Mutating an antibody Fv against a Rhodoplanes lipoyl-binding domain-containing protein

Target sequence: MAEEIRAPLAGTVQSVLVEPGATVEADDELAVLASAGTEHLVYAPCAGTVVAVRVREKAAVASGDLLLLID

Starting Fv, with each chain numbered sequentially: VH: QVQLQQSGAELVKPGASVKLSCTPSGFSLTFLIIQWVKQRPEQGLEWIGRIDLLMGFLKYDPKFQGKATITADTSSNTAYLQLSSLTSEDTAVYYCASSKTSEPNPGLFKYWGQGTTVTVSS VL: DIEMTQSPSSLGVSVGEKVTMSCKSSQNLLKKSKGKNALAWYQQKPGQSPKLLIYWASTRYSGVPDRFTGTGSGTDFTLTISSVKAEDLAVYYCQQTYGESYTFGAGTKLELK

Modelled complex:
Amino acid sequence: MAEEIRAPLAGTVQSVLVEPGATVEADDELAVLASAGTEHLVYAPCAGTVVAVRVREKAAVASGDLLLLID
Amino acid sequence: QVQLQQSGAELVKPGASVKLSCTPSGFSLTFLIIQWVKQRPEQGLEWIGRIDLLMGFLKYDPKFQGKATITADTSSNTAYLQLSSLTSEDTAVYYCASSKTSEPNPGLFKYWGQGTTVTVSS
Amino acid sequence: DIEMTQSPSSLGVSVGEKVTMSCKSSQNLLKKSKGKNALAWYQQKPGQSPKLLIYWASTRYSGVPDRFTGTGSGTDFTLTISSVKAEDLAVYYCQQTYGESYTFGAGTKLELK
């Protein structure tokens, strides 16, 4: 089952730090989300491979929006 | 600067359970990654686990699976560590430690509570 | 589990001396995604909570004096105090932050001669 990485709050995608096919370890940075003047780290909960990225830099997201999948 | 206030010392009997608390002052628990650490007298530090309410992540060291339960209550702005089936091996100081969700490296222990001493004796 | 081995277990020093202590991990701590080693150092003075000194093996945390220097890579790491002050008497712990479980070394106790 792929691990779904979702936006923890509404904001703007500041950066996307991985591409499909990337291998990640637990705690690796995946994206940075800007919200209300503060940056929030989106990080991997587990090791795996990024199989999809659903957002780009500068995209607006709502809380719960799918950002990427790790398998 | 985040200050973490921990609950007071506990003297408990073997077989009982205890619930320790960790309350950040002046900062929302939602934006902290809270870690729990055990330190036995004259010994080193053992990571128990962590909770990240913002990302919805909860993780334990395998050695503490079944021993420790980490929870949080946003309405009271407090994280908890429950220890079950206490034995003399659970006698220790327990720390909560944290970093902000806005900081890199979620495994980094930047802010520490004062520690809670748990003494298990018959 | 990644095992962390610190040496020596204790070390007697005089104020003003240079001190070096070792931390070795059972596996390579280089995070390829960061190009940095997932290794931190903590100081714990008697009766106090630990304090972060160094992360990513060599980056000093905010407010940490210049006399504290972290070096090393891979599996071998060193904390150096260039000129010890009385306030530096503490136990020093290394910690790996590479794995899914964060492990600490057993500590090096710095004592005044």
């Amino acid at each position: 089952m792929a691990e779904e990485i979702r936006a923890p709050l509404a904001g703007t995608v500041q950066s996307v730090l991985v591409e499909p096919g990337a291998t990640v370890e637990a705690d690796d940075e995946l994206a940075v989300l800007a919200s209300a003047g503060t940056e929030h780290l989106v990080y991997a909960p587990c090791a795996g491979t990024v199989v999809a990225v659903r957002v780009r830099e500068k995209a607006a997201v709502a809380s719960g929006d799918l950002l990427l999948l790790i398998d | 600067q985040v200050q973490l206030q921990q609950s007071g010392a506990e003297l408990v009997k073997p077989g009982a359970s205890v619930k320790l608390s960790c309350t950040p002052s002046g900062f929302s628990l939602t934006f902290l990654i809270i870690q729990w650490v055990k330190q036995r007298p004259e010994q080193g530090l053992e990571w128990i686990g962590r909770i990240d309410l913002l990302m919805g992540f909860l993780k334990y060291d395998p050695k503490f699976q079944g021993k420790a339960t980490i929870t949080a209550d946003t309405s009271s702005n407090t994280a908890y560590l429950q220890l079950s089936s206490l034995t003399s091996e659970d006698t220790a100081v327990y720390y909560c430690a944290s970093s902000k969700t806005s900081e890199p490296n979620p495994g980094l222990f930047k802010y520490w509570g004062q520690g809670t001493t748990v003494t298990v004796s018959s | 589990d990644i095992e962390m081995t610190q040496s020596p277990s204790s070390l007697g020093v005089s104020v003003g001396e240079k001190v070096t202590m070792s931390c070795k991990s059972s596996q390579n701590l280089l995070k390829k995604s960061k190009g940095k080693n997932a290794l931190a150092w903590y100081q714990q003075k008697p009766g106090q909570s630990p304090k972060l000194l160094i992360y990513w093996a060599s980056t000093r945390y905010s407010g940490v004096p210049d006399r504290f220097t972290g070096t090393g890579s891979g599996t071998d790491f060193t904390l150096t105090i260039s000129s010890v002050k009385a306030e530096d008497l503490a136990v020093y712990y290394c910690q790996q932050t590479y794995g899914e479980s964060y492990t600490f070394g057993a500590g090096t106790k710095l004592e005044l001669k």

All complexes were modelled, and all binding outcomes are predictions rather than measurements.

1. Light p.Lys32Ser, in CDR-L1, and light p.Tyr98Lys, in CDR-L3, replaced a lysine with no steady contact and a tyrosine that grazed target Glu25. With both engineered in, the Fv was predicted to be a tighter partner, and they were kept. Ser32 only brushed Glu25, but Lys98 formed a salt bridge with it, probably outweighing light Glu100's lost packing on Ala26.

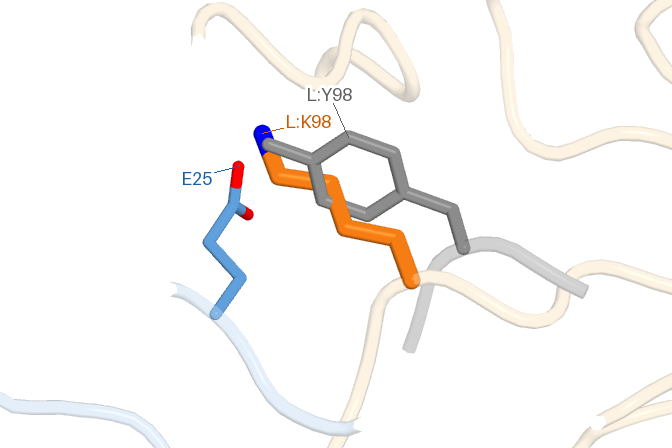
Light p.Tyr98Lys beside Glu25, with the old side chain gray, the new one orange and target residues blue. Only one of the repeated predictions is pictured each time, with dashes for its possible hydrogen bonds; the text counts only contacts that most of the models share.

2. Heavy p.Phe57Tyr, heavy p.Gly107Tyr and light p.Ser33Met came next. Phe57, in CDR-H2, had rested on target Tyr43 and Pro45, Gly107, in CDR-H3, had skimmed Asp27, and Ser33 had hydrogen-bonded to Asp28. The set appeared beneficial to predicted binding and was carried forward. Tyr57 kept its packing and added a hydrogen bond to the Tyr43 backbone, Tyr107 covered Asp27, and Met33 lay against Val18 and Asp28. Together these presumably offset contacts lost elsewhere on the heavy chain.

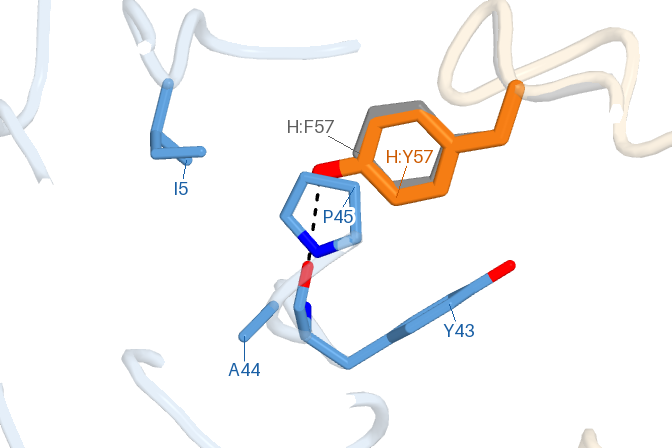
Heavy p.Phe57Tyr with target Ile5, Tyr43, Ala44 and Pro45.

3. Heavy p.Tyr57His, heavy p.Thr101Val and light p.Leu30Asp altered that tyrosine and residues lightly touching target Glu39 to Leu41 and Glu25, respectively. They appeared to impair modelled binding severely relative to the best design so far. The mutant could not be placed confidently, so any explanation is tentative: histidine lacks tyrosine's reach, and Asp30 may have brought negative charge near Glu25.

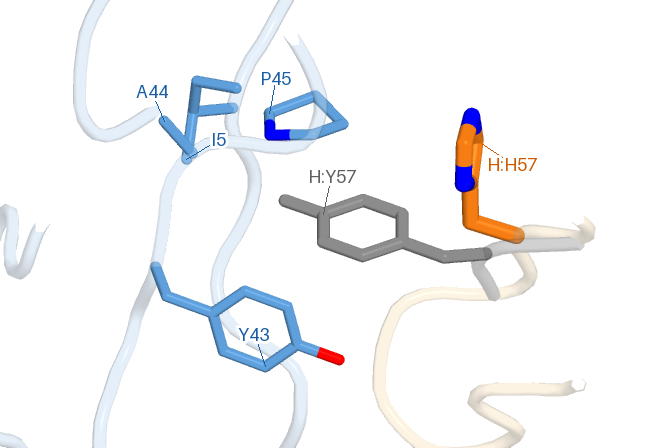
Heavy p.Tyr57His laid onto the earlier pose, with target Ile5, Tyr43, Ala44 and Pro45.

4. Heavy p.Tyr57Ile and p.Thr101Gln revisited the same heavy positions, while light p.Lys34His replaced a salt-bridge partner of target Glu29. Taken together, they appeared to disfavor binding strongly in the model. Gln101 hydrogen-bonded to the Leu41 backbone and His34 to Glu29, but Ile57 held no steady contact. Losing both the aromatic packing and the ion pair was the likely cost.

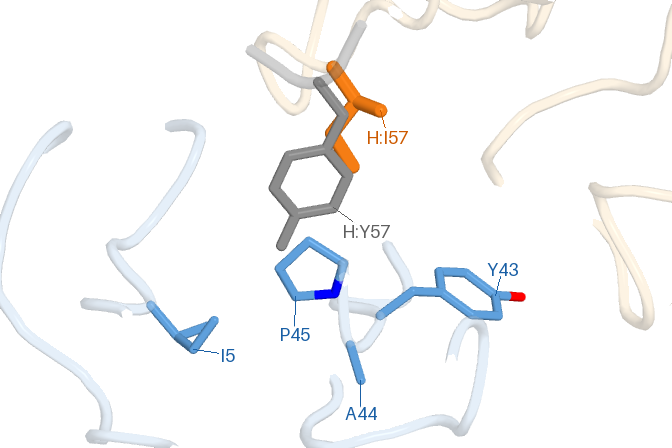
Heavy p.Tyr57Ile with target Ile5, Tyr43, Ala44 and Pro45.

5. Heavy p.Pro106Phe changed a residue lying on target Leu41, and light p.Glu100Asp shortened one that brushed Ala26 and Ala47. The predicted outcome was no real change in binding, and neither was kept. Phe106 spread over Asp27, Leu41 and Tyr43, but heavy Tyr107 left Asp27, suggesting that one contact was traded for another. Asp100 stayed peripheral.

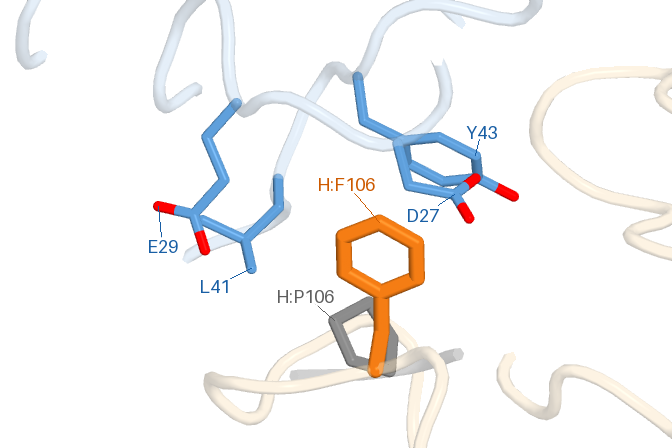
Heavy p.Pro106Phe with target Asp27, Glu29, Leu41 and Tyr43.

6. Heavy p.Ile33Trp and p.Met55Ile accompanied light p.Lys34His. Ile33, in CDR-H1, had touched target Tyr43, Met55 had spanned Pro8, Val42 and Tyr43, and Lys34 had paired with Glu29. With these mutations, engagement was expected to be badly impaired. Trp33 reached Asp27 and Tyr43, and His34 met Asp28 and Glu29, but Ile55 retained only Pro8. Heavy Asp52 and Tyr57 lost their hydrogen bonds to Tyr43, perhaps because the bulky indole or branched isoleucine disturbed the fit.

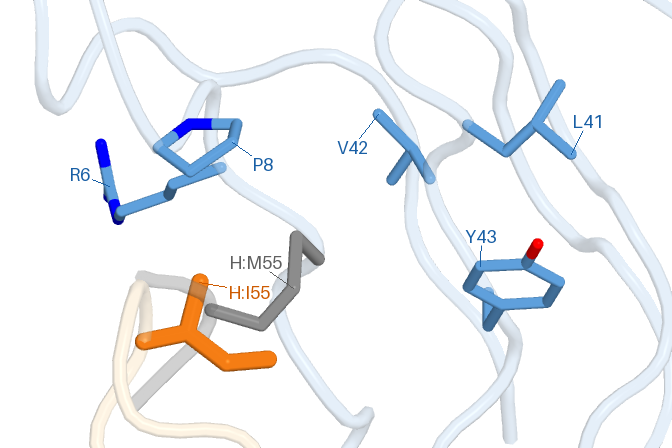
Heavy p.Met55Ile with target Arg6, Pro8, Leu41, Val42 and Tyr43.

7. Heavy p.Arg50Pro replaced an arginine salt-bridged to target Asp27. Heavy p.Ser102Asn and light p.Ser32Thr changed serines at the fringes of Thr38 to His40 and of Glu25. This mutant was predicted to be a much looser partner. Asn102 and Thr32 remained marginal, while Pro50 had no lasting contact. The missing salt bridge was the likeliest cause, although proline could also have strained the backbone.

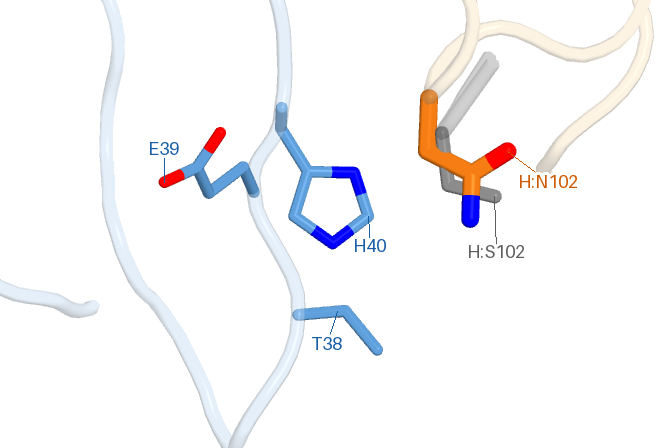
Heavy p.Ser102Asn with target Thr38, Glu39 and His40.

8. Heavy p.Leu54Phe, light p.Lys34Ser and light p.Thr97Ile changed residues that sat on target Pro8 and Leu9, paired with Glu29, and grazed Asp27, respectively. The combination appeared detrimental to computed binding. Phe54 extended its packing to His40 and Ile97 still only grazed Asp27, but Ser34 let go of Glu29. The extra packing apparently could not repay the lost charge pair.

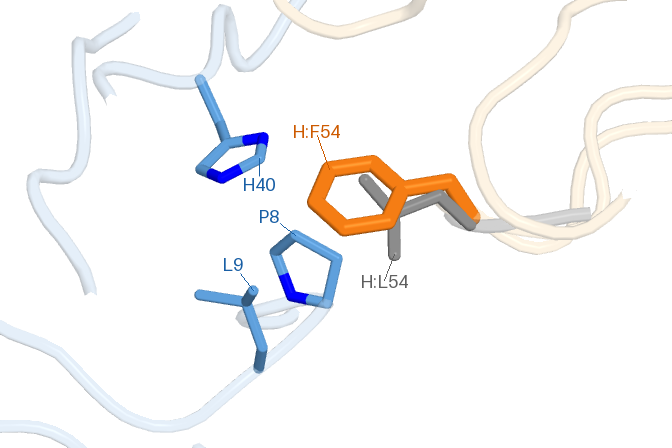
Heavy p.Leu54Phe with target Pro8, Leu9 and His40.

9. Heavy p.Phe31Leu, p.Ile33Val and p.Asp52Gly trimmed residues that had packed on target His40, touched Tyr43 and hydrogen-bonded to Tyr43, respectively. They appeared to impair predicted binding greatly. No reliable pose emerged, so the contacts offered no explanation, though shrinking all three plausibly left this strand undersupported.

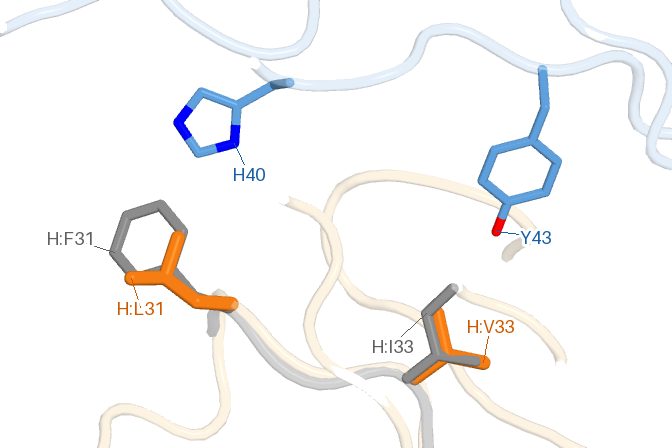
Heavy p.Phe31Leu and p.Ile33Val laid onto the earlier pose, with target His40 and Tyr43.

10. Heavy p.Tyr57Pro and p.Tyr107His replaced the tyrosines on target Tyr43 and Pro45 and on Asp27. Light p.Lys31Arg changed a lysine that touched Glu25, hydrogen-bonded to the Ala26 backbone and paired with Asp28. As a group, they appeared to disfavor modelled binding heavily. Arg31 added a salt bridge to Glu25 and His107 reached both Asp27 and Tyr43, yet Pro57 lost its grip, again pointing to the importance of that ring.

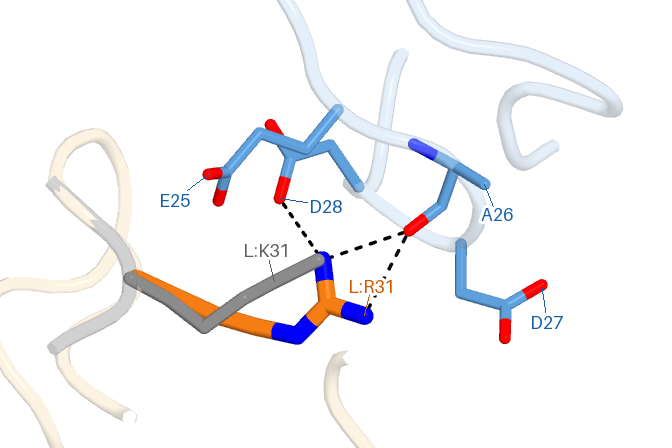
Light p.Lys31Arg with target Glu25, Ala26, Asp27 and Asp28.

11. Heavy p.Ile33Leu, heavy p.Tyr107Pro and light p.Glu100Ser changed residues that lay on target Tyr43, lay on Asp27, and brushed Ala26 and Ala47, respectively. The computed outcome was a gain in binding, and this became the best design so far. Leu33 merely grazed Tyr43, Ser100 made no steady contact, and Pro107 stayed on Asp27. Heavy Pro106 left Leu41, while Pro104 settled on Leu41 and Tyr43, and Asn105 on Asp27. Proline may have reshaped CDR-H3, and removing a glutamate near an acidic surface may also have helped.

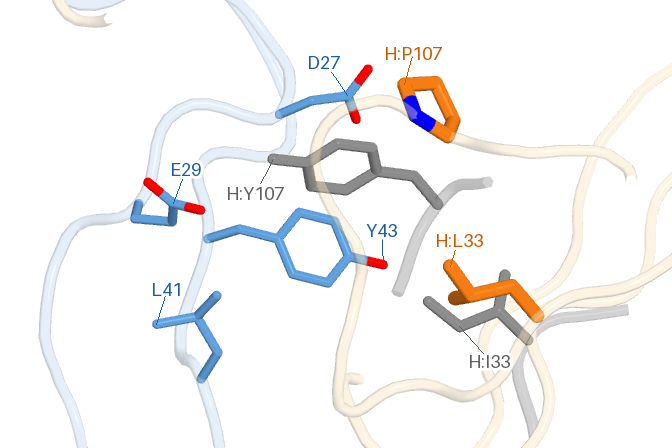
Heavy p.Tyr107Pro and p.Ile33Leu with target Asp27, Glu29, Leu41 and Tyr43.

12. Heavy p.Asp52Gln, heavy p.Asn105Gly and light p.Tyr102Leu replaced a hydrogen-bond partner of target Tyr43, a residue resting on Asp27, and a hydrogen-bond partner of Asp27. With these, engagement was predicted to be impaired. The Gly105 backbone bonded to Glu29 and Tyr43, but Leu102 disengaged, Gln52 only skimmed Tyr43, and heavy Met55 and Tyr57 came off it. Weaker holds on both Tyr43 and Asp27 probably explained the loss.

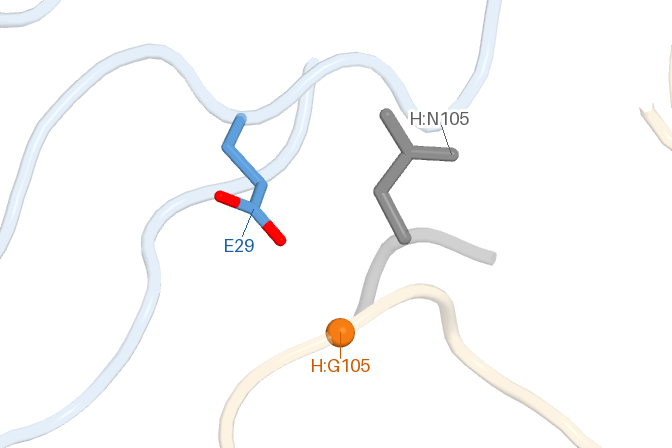
Heavy p.Asn105Gly near target Glu29, with the old binder laid onto the new pose.

13. Heavy p.Ser102Leu changed a serine just touching target Leu41, while heavy p.Asn105Gly and light p.Tyr102Phe altered the same Asp27 partners. The model made this mutant a looser partner. Heavy Leu102 packed on His40 and the Gly105 backbone bonded to Glu29, but heavy Pro104 left Leu41 and Tyr43. Light Phe102, lacking the hydroxyl, only brushed Asp27. The lost hydrogen bond or a more flexible CDR-H3 could have been responsible.

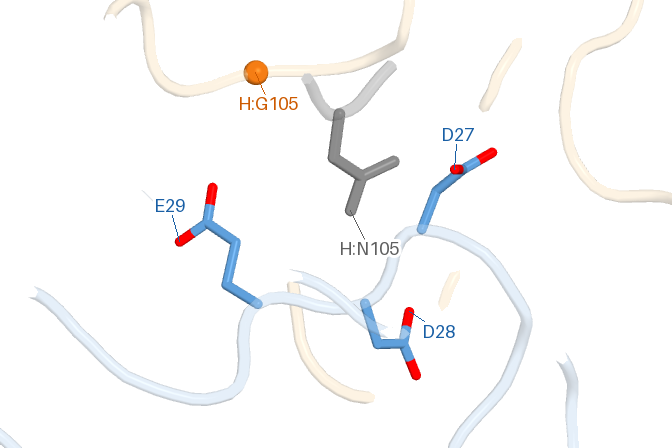
Heavy p.Asn105Gly with target Asp27, Asp28 and Glu29.

14. Heavy p.Asp52Phe and light p.Lys98Asn replaced the aspartate bonded to target Tyr43 and the lysine paired with Glu25. The pair appeared highly detrimental to predicted binding. Phe52 packed on Tyr43 without a hydrogen bond, heavy Met55 and Pro104 lost that residue, and Asn98 only grazed Glu25. New backbone hydrogen bonds from CDR-H3 seemingly could not replace these polar anchors.

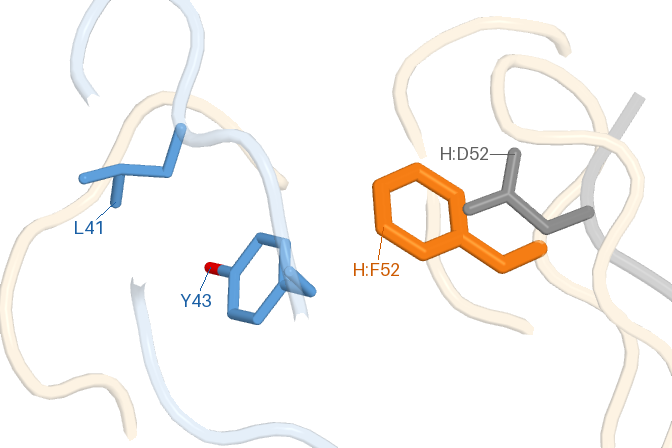
Heavy p.Asp52Phe with target Leu41 and Tyr43.

15. Heavy p.Phe31Asn, p.Asp52Phe and p.Pro104Leu changed residues that lay on target His40, bonded to Tyr43, and covered Leu41 and Tyr43, respectively. They appeared to impair computed binding sharply. Asn31 lost His40, Phe52 and Leu104 packed only on Tyr43, and heavy Met55 and Tyr57 no longer did. Phenylalanine at position 52 may again have crowded its neighbors.

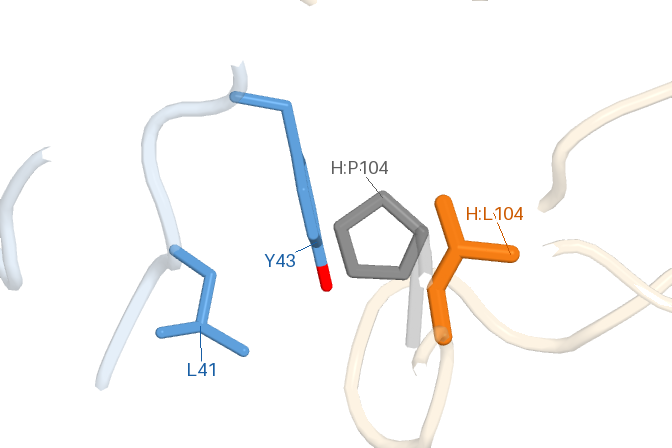
Heavy p.Pro104Leu with target Leu41 and Tyr43.

Mutant 11 was the best overall, with a confidently modelled interface and far better predicted binding than the start. It carried heavy p.Ile33Leu, p.Phe57Tyr and p.Gly107Pro, and light p.Lys32Ser, p.Ser33Met, p.Tyr98Lys and p.Glu100Ser.

Final sequence: VH: QVQLQQSGAELVKPGASVKLSCTPSGFSLTFLLIQWVKQRPEQGLEWIGRIDLLMGYLKYDPKFQGKATITADTSSNTAYLQLSSLTSEDTAVYYCASSKTSEPNPPLFKYWGQGTTVTVSS VL: DIEMTQSPSSLGVSVGEKVTMSCKSSQNLLKSMKGKNALAWYQQKPGQSPKLLIYWASTRYSGVPDRFTGTGSGTDFTLTISSVKAEDLAVYYCQQTKGSSYTFGAGTKLELK

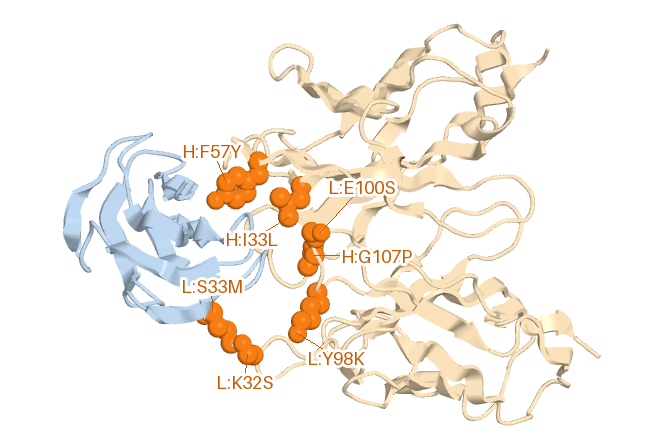
The final complex, with the target pale blue, the binder pale orange and side chains differing from the start as orange spheres.

No mutation was tested alone, so individual roles remain inferences. Around target Tyr43, the predictions favored close packing with well-placed hydrogen bonds: a small polar Asp52, a flexible Met55 and an aromatic Tyr57 on the heavy chain. Heavy Phe31, Leu54 and Pro104 supplied nonpolar cover for His40, Pro8 and Leu41, as light Met33 did for Val18.

Along the target's acidic loop, they favored positive charges: light Lys98 for Glu25, heavy Arg50 for Asp27, light Lys31 for Asp28 and light Lys34 for Glu29. Asp27 also took a hydrogen bond from light Tyr102 and packing from heavy Asn105 and Pro107. The predictions argued against neutralizing those charge pairs, replacing heavy Asp52, or putting histidine, isoleucine or proline at heavy 57. New contacts elsewhere did not make up for losing these anchors.